The target was a bacterial DUF2283 domain-containing protein.

Target sequence: MRIKYFPDTDTALIEFSDLNVAETKGINENIYVDLDASGNLVAMTIEHASQQASFPSLSYEQIDEQTPDSPLQRAIGS

Starting nanobody (VHH), with residues numbered sequentially along each chain: DVQLVESGGGLVQAGGSLGLSCAASGTLSSRSTVGWYRQAPGKQREMVATSGPYGRLSYADSAKGRFTISRDNAKNTVYLQMNSLKPEDTAVYYCNYLDLEPGPGGGSYWGQGTQVTVSS

Predicted starting complex, target first:
């Protein structure tokens, strides 16, 4: 997954896969998604991105389950 | 690379109308956002109107109901029709082409700007 931020136009492009785009759907006037022919997510575009998120700031956090007795779930945390 | 050349700027009286054009040197991708931005002296450049992929339009609040963006892909040209102009619309107007094709390519391209002056 890649995030491209264009500060001159305040636009973010989030790339989820390298599949071919077959369809673009608008969520609203500032947000639209690109889908392949099977409807799988390919990319997302966010216009006015700094008004909707704290660009260029980015963080990633994996939230592990609380684990009283589930050893399988803790092994997948990478 | 895509080169953009704006035209149609000038002096106009308040309440008047003006049409801007932006000619592109190459084919504009259907997966692109084109737009008009403006910058007044001492202010940051701000979005005025954009035309996104597949015909999606967006306008700044200051432009809604007065300005209309359009694109003619056959002519590789972007237009901004400005009606009911006010002195606060005075700025340099810039055309932008943002290529949103996924992958290592893509980019943002700007024209040189055209001056719009609205007199009271």
């Amino acid at each position: 997954m890649r995030i491209k931020y264009f500060p001159d136009t305040d636009t973010a492009l989030i790339e989820f896969s390298d599949l071919n785009v077959a369809e673009t759907k608008g969520i609203n006037e500032n947000i639209y998604v690109d889908l392949d022919a099977s409807g799988n997510l390919v990319a997302m575009t966010i216009e006015h991105a700094s008004q909707q998120a704290s660009f260029p700031s980015l963080s990633y956090e994996q939230i592990d389950e609380q684990t009283p007795d589930s050893p399988l779930q803790r092994a997948i945390g990478s | 690379d895509v080169q953009l050349v704006e035209s149609g700027g000038g002096l106009v009286q308040a309440g008047g109308s003006l049409g801007l054009s932006c000619a592109a040197s190459g084919t504009l991708s259907s997966r692109s956002t084109v737009g008009w931005y403006r910058q007044a002296p001492g202010k940051q450049r701000e979005m005025v109107a954009t035309s996104g992929p597949y015909g999606r339009l967006s306008y700044a609040d200051s432009a809604k109901g007065r300005f209309t963006i359009s694109r003619d892909n056959a002519k590789n040209t972007v237009y901004l029709q400005m009606n009911s102009l006010k002195p606060e619309d005075t700025a340099v107007y810039y055309c932008n082409y943002l290529d949103l094709e996924p992958g290592p390519g893509g980019g943002s391209y700007w024209g040189q700007g055209t001056q719009v002056t609205v007199s009271s």

All structures and effects on binding described here were predicted computationally, and none was measured.

## Variant 1: L28F

L28F placed an aromatic ring in CDR1 of the binder. The starting design, which served as the first baseline, could not be placed reliably on the target, so the partners of L28 were unknown. Taken on its own, L28F appeared neutral for predicted binding. The variant's position was also unresolved, and it was not retained.

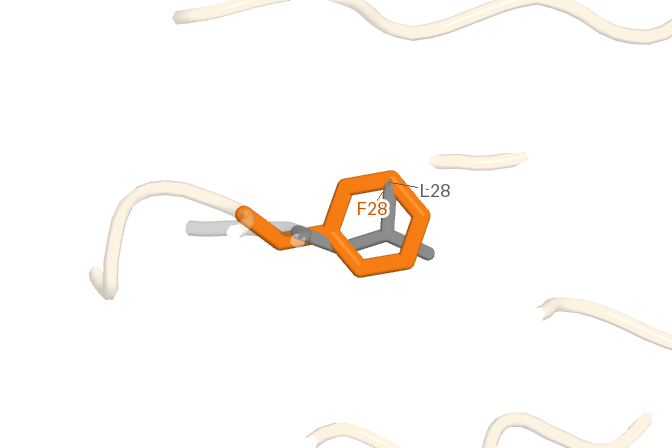
Binder substitution L28F, with the old side chain in gray and the new one in orange; target residues, blue in close-ups, are too distant to appear here. Here and below, any dashes link polar atoms that lie close in one sampled model; the text follows the consensus of the predictions, so the two can differ.

## Variant 2: L98F

L98F enlarged a CDR3 leucine whose contacts were likewise undefined. The variant was predicted to bind the target less strongly than the baseline and was discarded. No dependable complex was available to explain the decline.

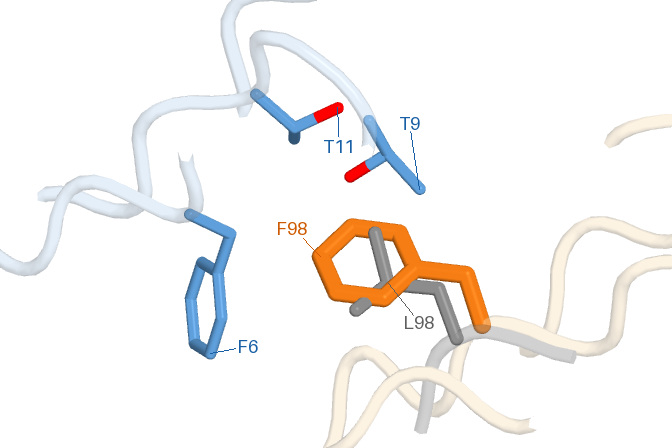
Binder substitution L98F with target residues F6, T9 and T11.

## Variant 3: R31H/R56L

R31H/R56L replaced two arginines, in CDR1 and CDR2 respectively, neither of which had assignable partners. The resulting binder was computed to be comparable to the baseline. H31 lay against target T24 and hydrogen-bonded to D34, while L56 rested on target N28, E29 and Y32. These contacts brought no evident advantage, and both arginines were kept.

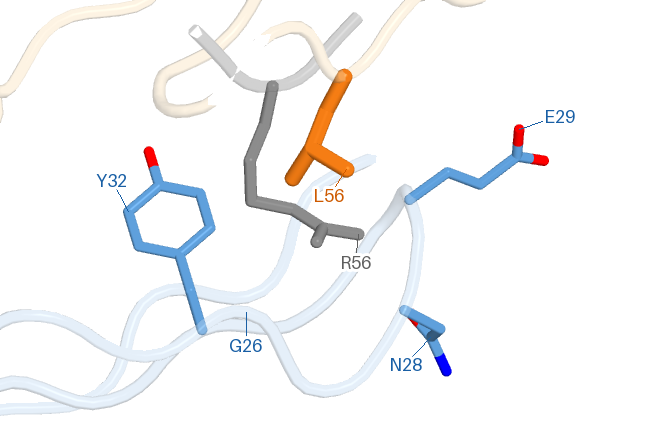
Binder substitution R56L with target residues G26, N28, E29 and Y32.

## Variant 4: R56K

R56K exchanged the CDR2 arginine, still without defined contacts, for another long, positively charged residue. According to the model, R56K likely had no effect on binding. The binder's orientation remained uncertain, and the substitution was not adopted.

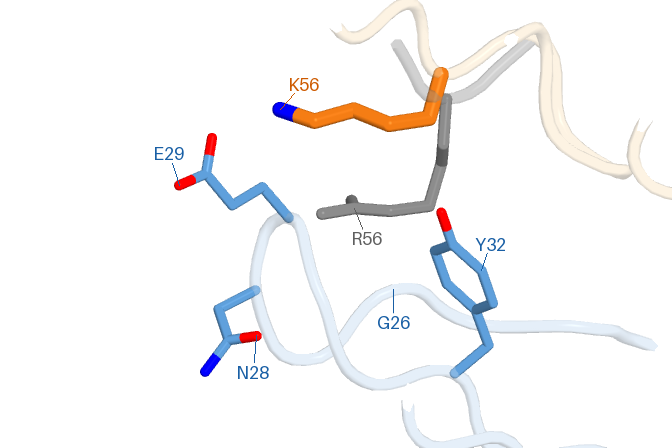
Binder substitution R56K with target residues G26, N28, E29 and Y32.

## Variant 5: R56H

R56H replaced the same arginine with a shorter, mostly uncharged imidazole side chain. For R56H, the model expected binding to hold. No trustworthy contacts could be assigned to H56, and the starting design remained the baseline.

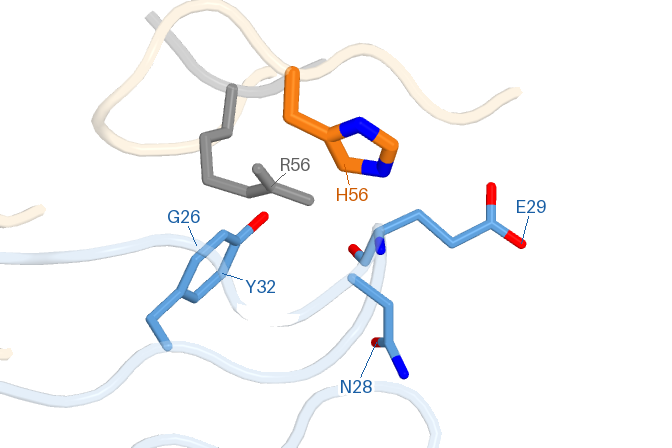
Binder substitution R56H with target residues G26, N28, E29 and Y32.

## Variant 6: Y54L

Y54L converted a CDR2 tyrosine with no established partners to a smaller aliphatic residue. This was a predicted improvement on the baseline. The binder now adopted a defined position, with L54 against target T24 and Y32. Leucine may have fitted the surface formed by these two strand residues better than a broad phenol ring, although the tyrosine's own fit could not be examined. Y54L was carried forward.

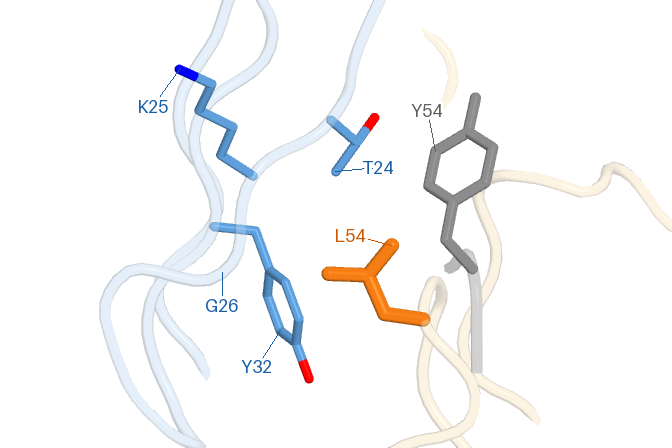
Binder substitution Y54L with target residues T24, K25, G26 and Y32.

## Variant 7: R31W/L98H

R31W/L98H altered CDR1 and CDR3 together. In the baseline, R31 touched target V21, hydrogen-bonded to T24 and formed a salt bridge with D34, while L98 sat against target F6 and T11. Taken as a pair, the substitutions appeared to disfavor predicted binding strongly and were rejected.

The variant could no longer be positioned with confidence. Removing a charge pair and introducing a polar ring at a largely nonpolar contact were both plausible causes, but their effects were not separated.

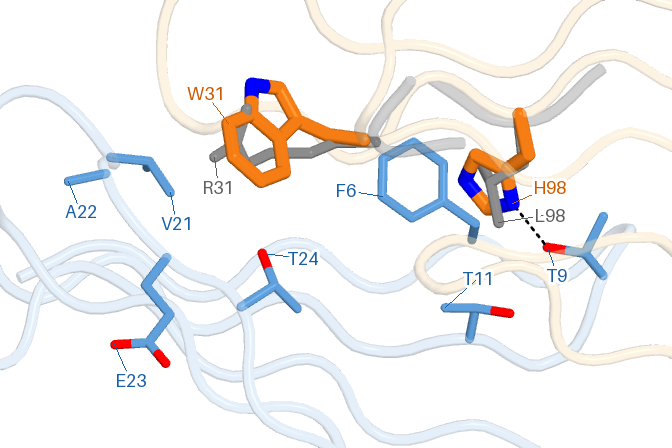
Binder substitutions R31W/L98H with target residues including F6, T11, V21 and T24.

## Variant 8: P53L

P53L replaced a CDR2 proline that rested on target Y32. The variant was predicted to bind more strongly than the baseline. L53 kept the contact with Y32 and also reached target T45. The longer side chain probably covered more of the strand surface, and release of proline's backbone constraint may have contributed. The design carrying P53L/Y54L became the baseline.

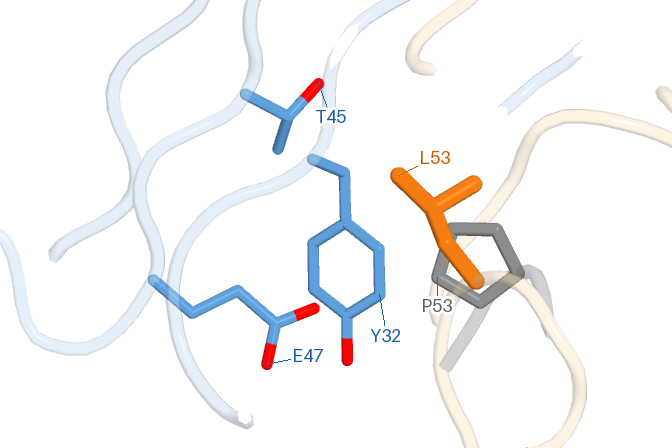
Binder substitution P53L with target residues Y32, T45 and E47.

## Variant 9: D99N/G106A

D99N/G106A changed two CDR3 residues, of which D99 only grazed target F6 and G106 had no persistent partner. The binder with both substitutions was computed to be a stronger candidate than the baseline, and both were kept.

N99 made no lasting contact, and A106 merely brushed target K4, F6 and L13. Such marginal contacts did not explain the gain. Removal of a charge or stiffening of the loop might have helped, but neither substitution was tested alone.

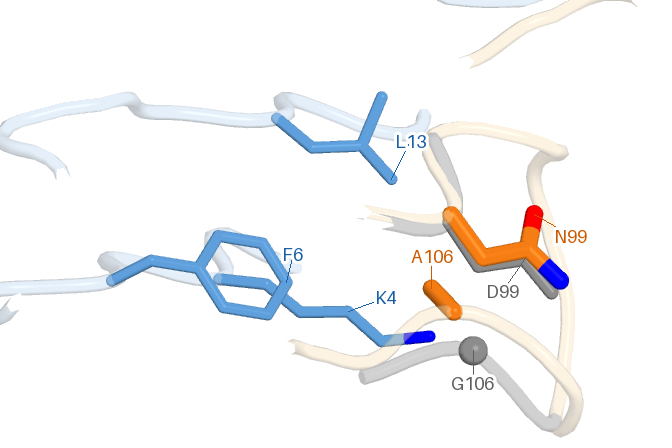
Binder substitutions D99N/G106A with target residues K4, F6 and L13.

## Variant 10: P102S/G103H/G107M

P102S/G103H/G107M fell entirely within CDR3. P102 had lain against target E15, V21 and A43, the G103 backbone had hydrogen-bonded to target K4 and E15, and G107 had lightly touched target F6. The model indicated that the combination likely diminished binding, and it was set aside.

S102 kept only a glancing contact with E15, H103 had no stable partner, and M107 still only skimmed F6. Binder A106 and S108 settled onto F6, but binder R56 lost its hydrogen bond to target Y32, and binder L100 left target T45. Disengagement of positions 102 and 103 probably outweighed the added packing.

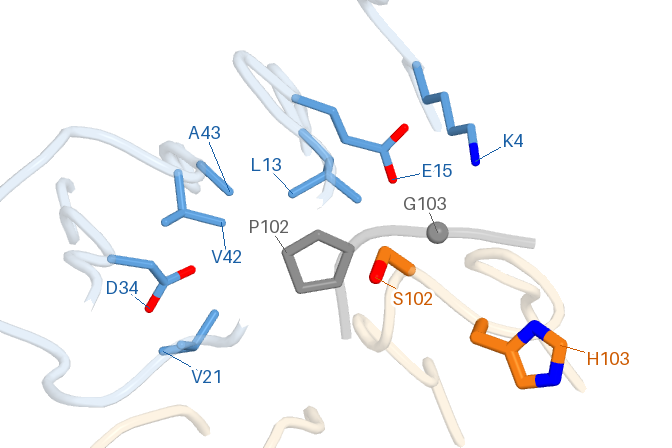
Binder substitutions P102S/G103H with target residues including K4, E15, V21 and A43.

## Variant 11: L54S/L100V

L54S/L100V shortened two leucines: L54 in CDR2, which contacted target T24 and Y32, and L100 in CDR3, which contacted target T45. For this pair, the model expected binding to fall sharply, so both leucines stayed.

S54 touched and hydrogen-bonded to Y32 but no longer reached T24, whereas V100 still met T45. The binder's L53 backbone gained a hydrogen bond to target E47, while its R31 lost contact with target V21 and its R56 lost the bond to Y32. New hydrogen bonds apparently could not replace nonpolar coverage at position 54, although a cost from L100V could not be excluded.

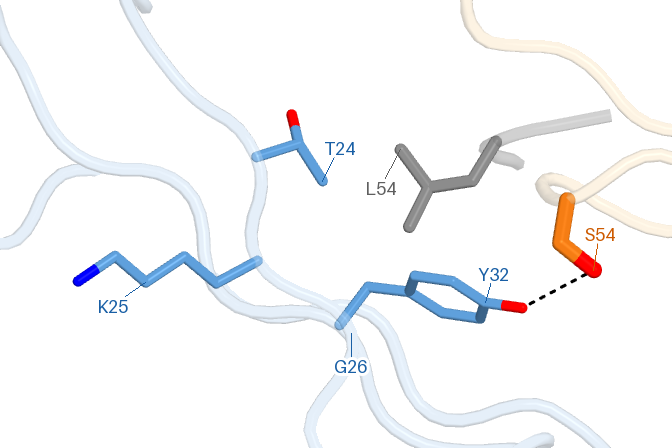
Binder substitution L54S with target residues T24, K25, G26 and Y32.

## Variant 12: T33I/P102L/P104D

T33I/P102L/P104D combined one CDR1 and two CDR3 substitutions. T33 had grazed target E47, P102 had rested on target E15, V21 and A43, and P104 had just reached target K4. The variant represented a predicted improvement and became the baseline.

I33 lay against E47, L102 covered target L13, E15 and A43, and D104 formed a salt bridge with target R2. Binder L100 shifted from target T45 to L13, and binder R31 lost its contact with V21. Fuller packing and the new charge pair could each have helped, but no single substitution could be credited.

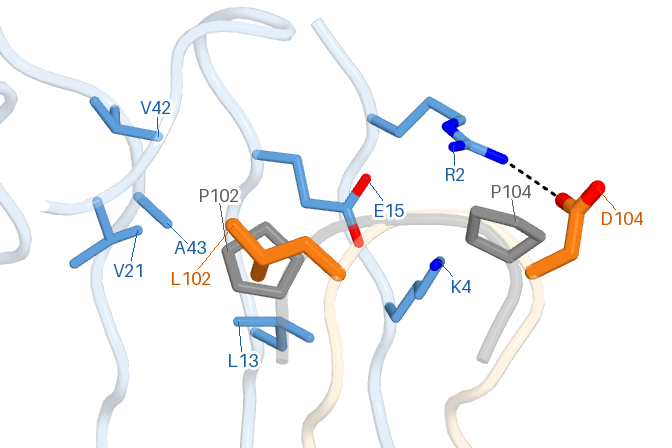
Binder substitutions P102L/P104D with target residues including R2, L13, E15 and A43.

## Variant 13: R56S/L102F

R56S/L102F shortened a CDR2 side chain and enlarged one in CDR3. R56 had leaned on target E29 and hydrogen-bonded to Y32, while L102 had contacted target L13, E15 and A43. The variant was predicted to bind less strongly than the baseline and was not kept.

S56 preserved a hydrogen bond to Y32 but lost E29. F102 added target V21 to the leucine's partners, and binder L54 gained target K25. The loss at E29 or a less suitable fit of the rigid ring may have outweighed these additions.

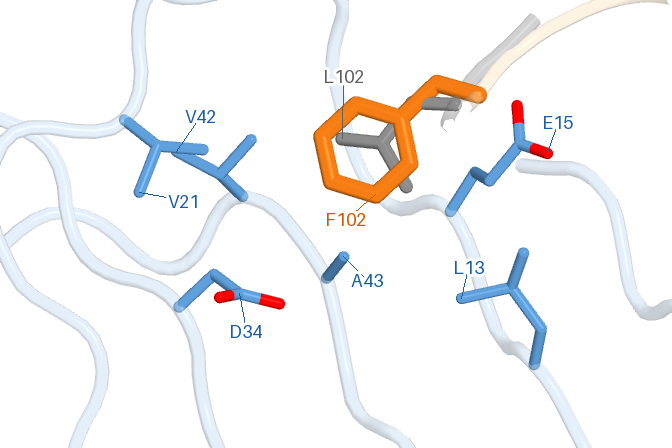
Binder substitution L102F with target residues including L13, E15, V21 and A43.

## Variant 14: L28F/S30R/R56H

L28F/S30R/R56H changed two CDR1 residues that lacked persistent target contacts, along with the CDR2 arginine that engaged target E29 and Y32. This binder was computed to be on a par with the baseline, which was retained. F28 and R30 also stayed free of lasting contacts, probably explaining their tolerance. H56 remained against E29 without the hydrogen bond to Y32.

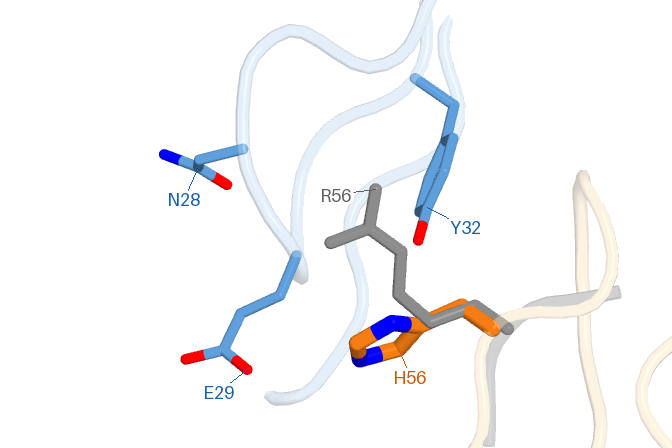
The R56H substitution of the triple variant with target residues N28, E29 and Y32.

## Variant 15: R56H

R56H was next made alone in the current baseline, where R56 touched target E29 and hydrogen-bonded to Y32. In isolation, it appeared neutral for predicted binding, as it had in the starting design. H56 again kept only the E29 contact, suggesting that the hydrogen bond to Y32 contributed little. The baseline kept its arginine.

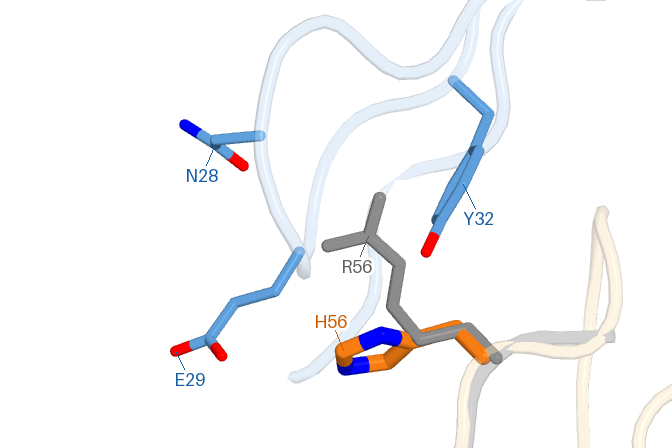
Binder substitution R56H alone with target residues N28, E29 and Y32.

## Variant 16: L53N

L53N put a polar amide of similar size in place of the CDR2 leucine that spanned target Y32 and T45. By the model's account, L53N likely weakened binding, and it was not adopted.

N53 stayed against Y32 and made a backbone hydrogen bond to it, but lost T45. Binder S58 gained a hydrogen bond to target H48. Since proline had also missed T45, leucine's advantage plausibly came from nonpolar contact with both target residues.

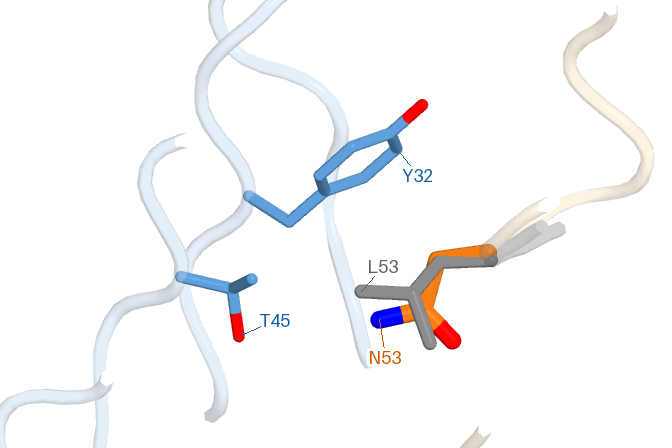
Binder substitution L53N with target residues Y32 and T45.

## Variant 17: R56G/N96F/G107S

R56G/N96F/G107S removed the CDR2 side chain that met target E29 and Y32 and altered two CDR3 residues. N96 had only brushed target D8 and T9, and G107 had skimmed target F6. For this combination, the model expected binding to fall steeply, and the baseline was unchanged.

No reliable complex was obtained, so the cause remained uncertain. Glycine may have loosened CDR2, phenylalanine may have crowded the target loop at D8 and T9, or serine may have reshaped CDR3.

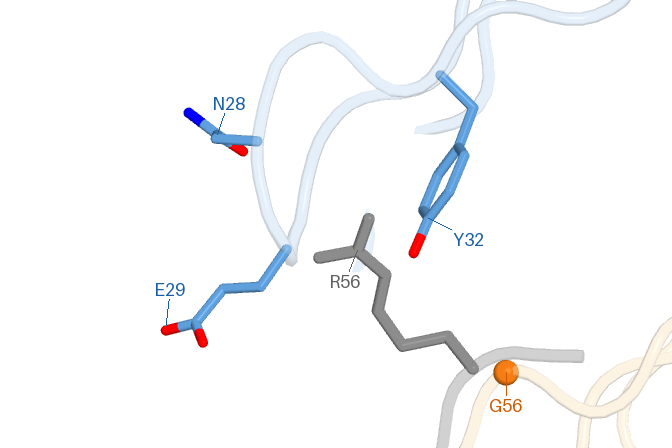
Binder substitution R56G, with the variant superimposed on the baseline's pose, near target residues N28, E29 and Y32.

## Final design and interface preferences

The best design was variant 12, which carried T33I/P53L/Y54L/D99N/P102L/P104D/G106A. It was predicted to bind far better than the starting nanobody, and its interface was modelled with moderate confidence.

Final sequence: DVQLVESGGGLVQAGGSLGLSCAASGTLSSRSIVGWYRQAPGKQREMVATSGLLGRLSYADSAKGRFTISRDNAKNTVYLQMNSLKPEDTAVYYCNYLNLELGDGAGSYWGQGTQVTVSS

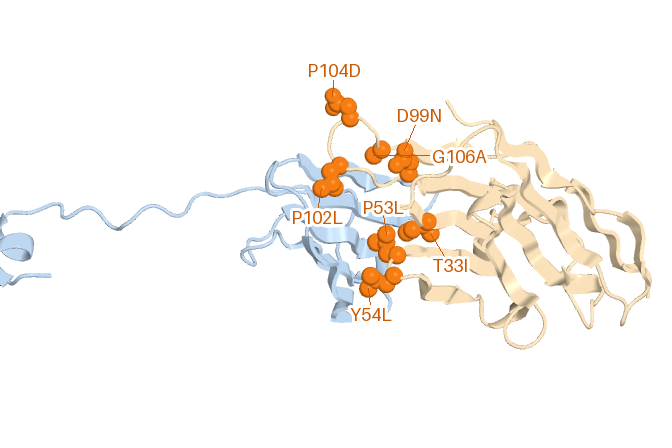
The final complex, with the target in pale blue, the binder in pale orange and side chains that differ from the start as orange spheres.

The predictions favored medium-sized aliphatic side chains laid across the target's strands. The clearest evidence came from single substitutions in CDR2, where binder L53 covered target Y32 and T45, and binder L54 covered target T24 and Y32. In CDR3, L98 met target F6 and T11, L100 met L13, and L102 met L13, E15 and A43, while I33 in CDR1 lay against target E47. Support for these four residues came mostly from combined substitutions and was less direct.

The favored design also paired binder R31 with target D34 and binder D104 with target R2, suggesting a preference for a positive charge at 31 and a negative one at 104. The binder's G103 backbone hydrogen-bonded to target K4 and E15, and its S108 and framework W110, neither of which was varied, hydrogen-bonded to target D8. Binder positions 28 and 30 tolerated the changes tried, and position 56 accepted histidine, which preserved contact with target E29.

The predictions disfavored asparagine at binder position 53 and phenylalanine at 98. They also disfavored combinations that shortened L54 and L100, replaced R31 and L98, disturbed the contacts at 102 and 103, or paired a very small residue at 56 with phenylalanine at 96 or 102. Overall, they favored preserving aliphatic packing and complementary charges over trading them for aromatic bulk or extra hydrogen bonds.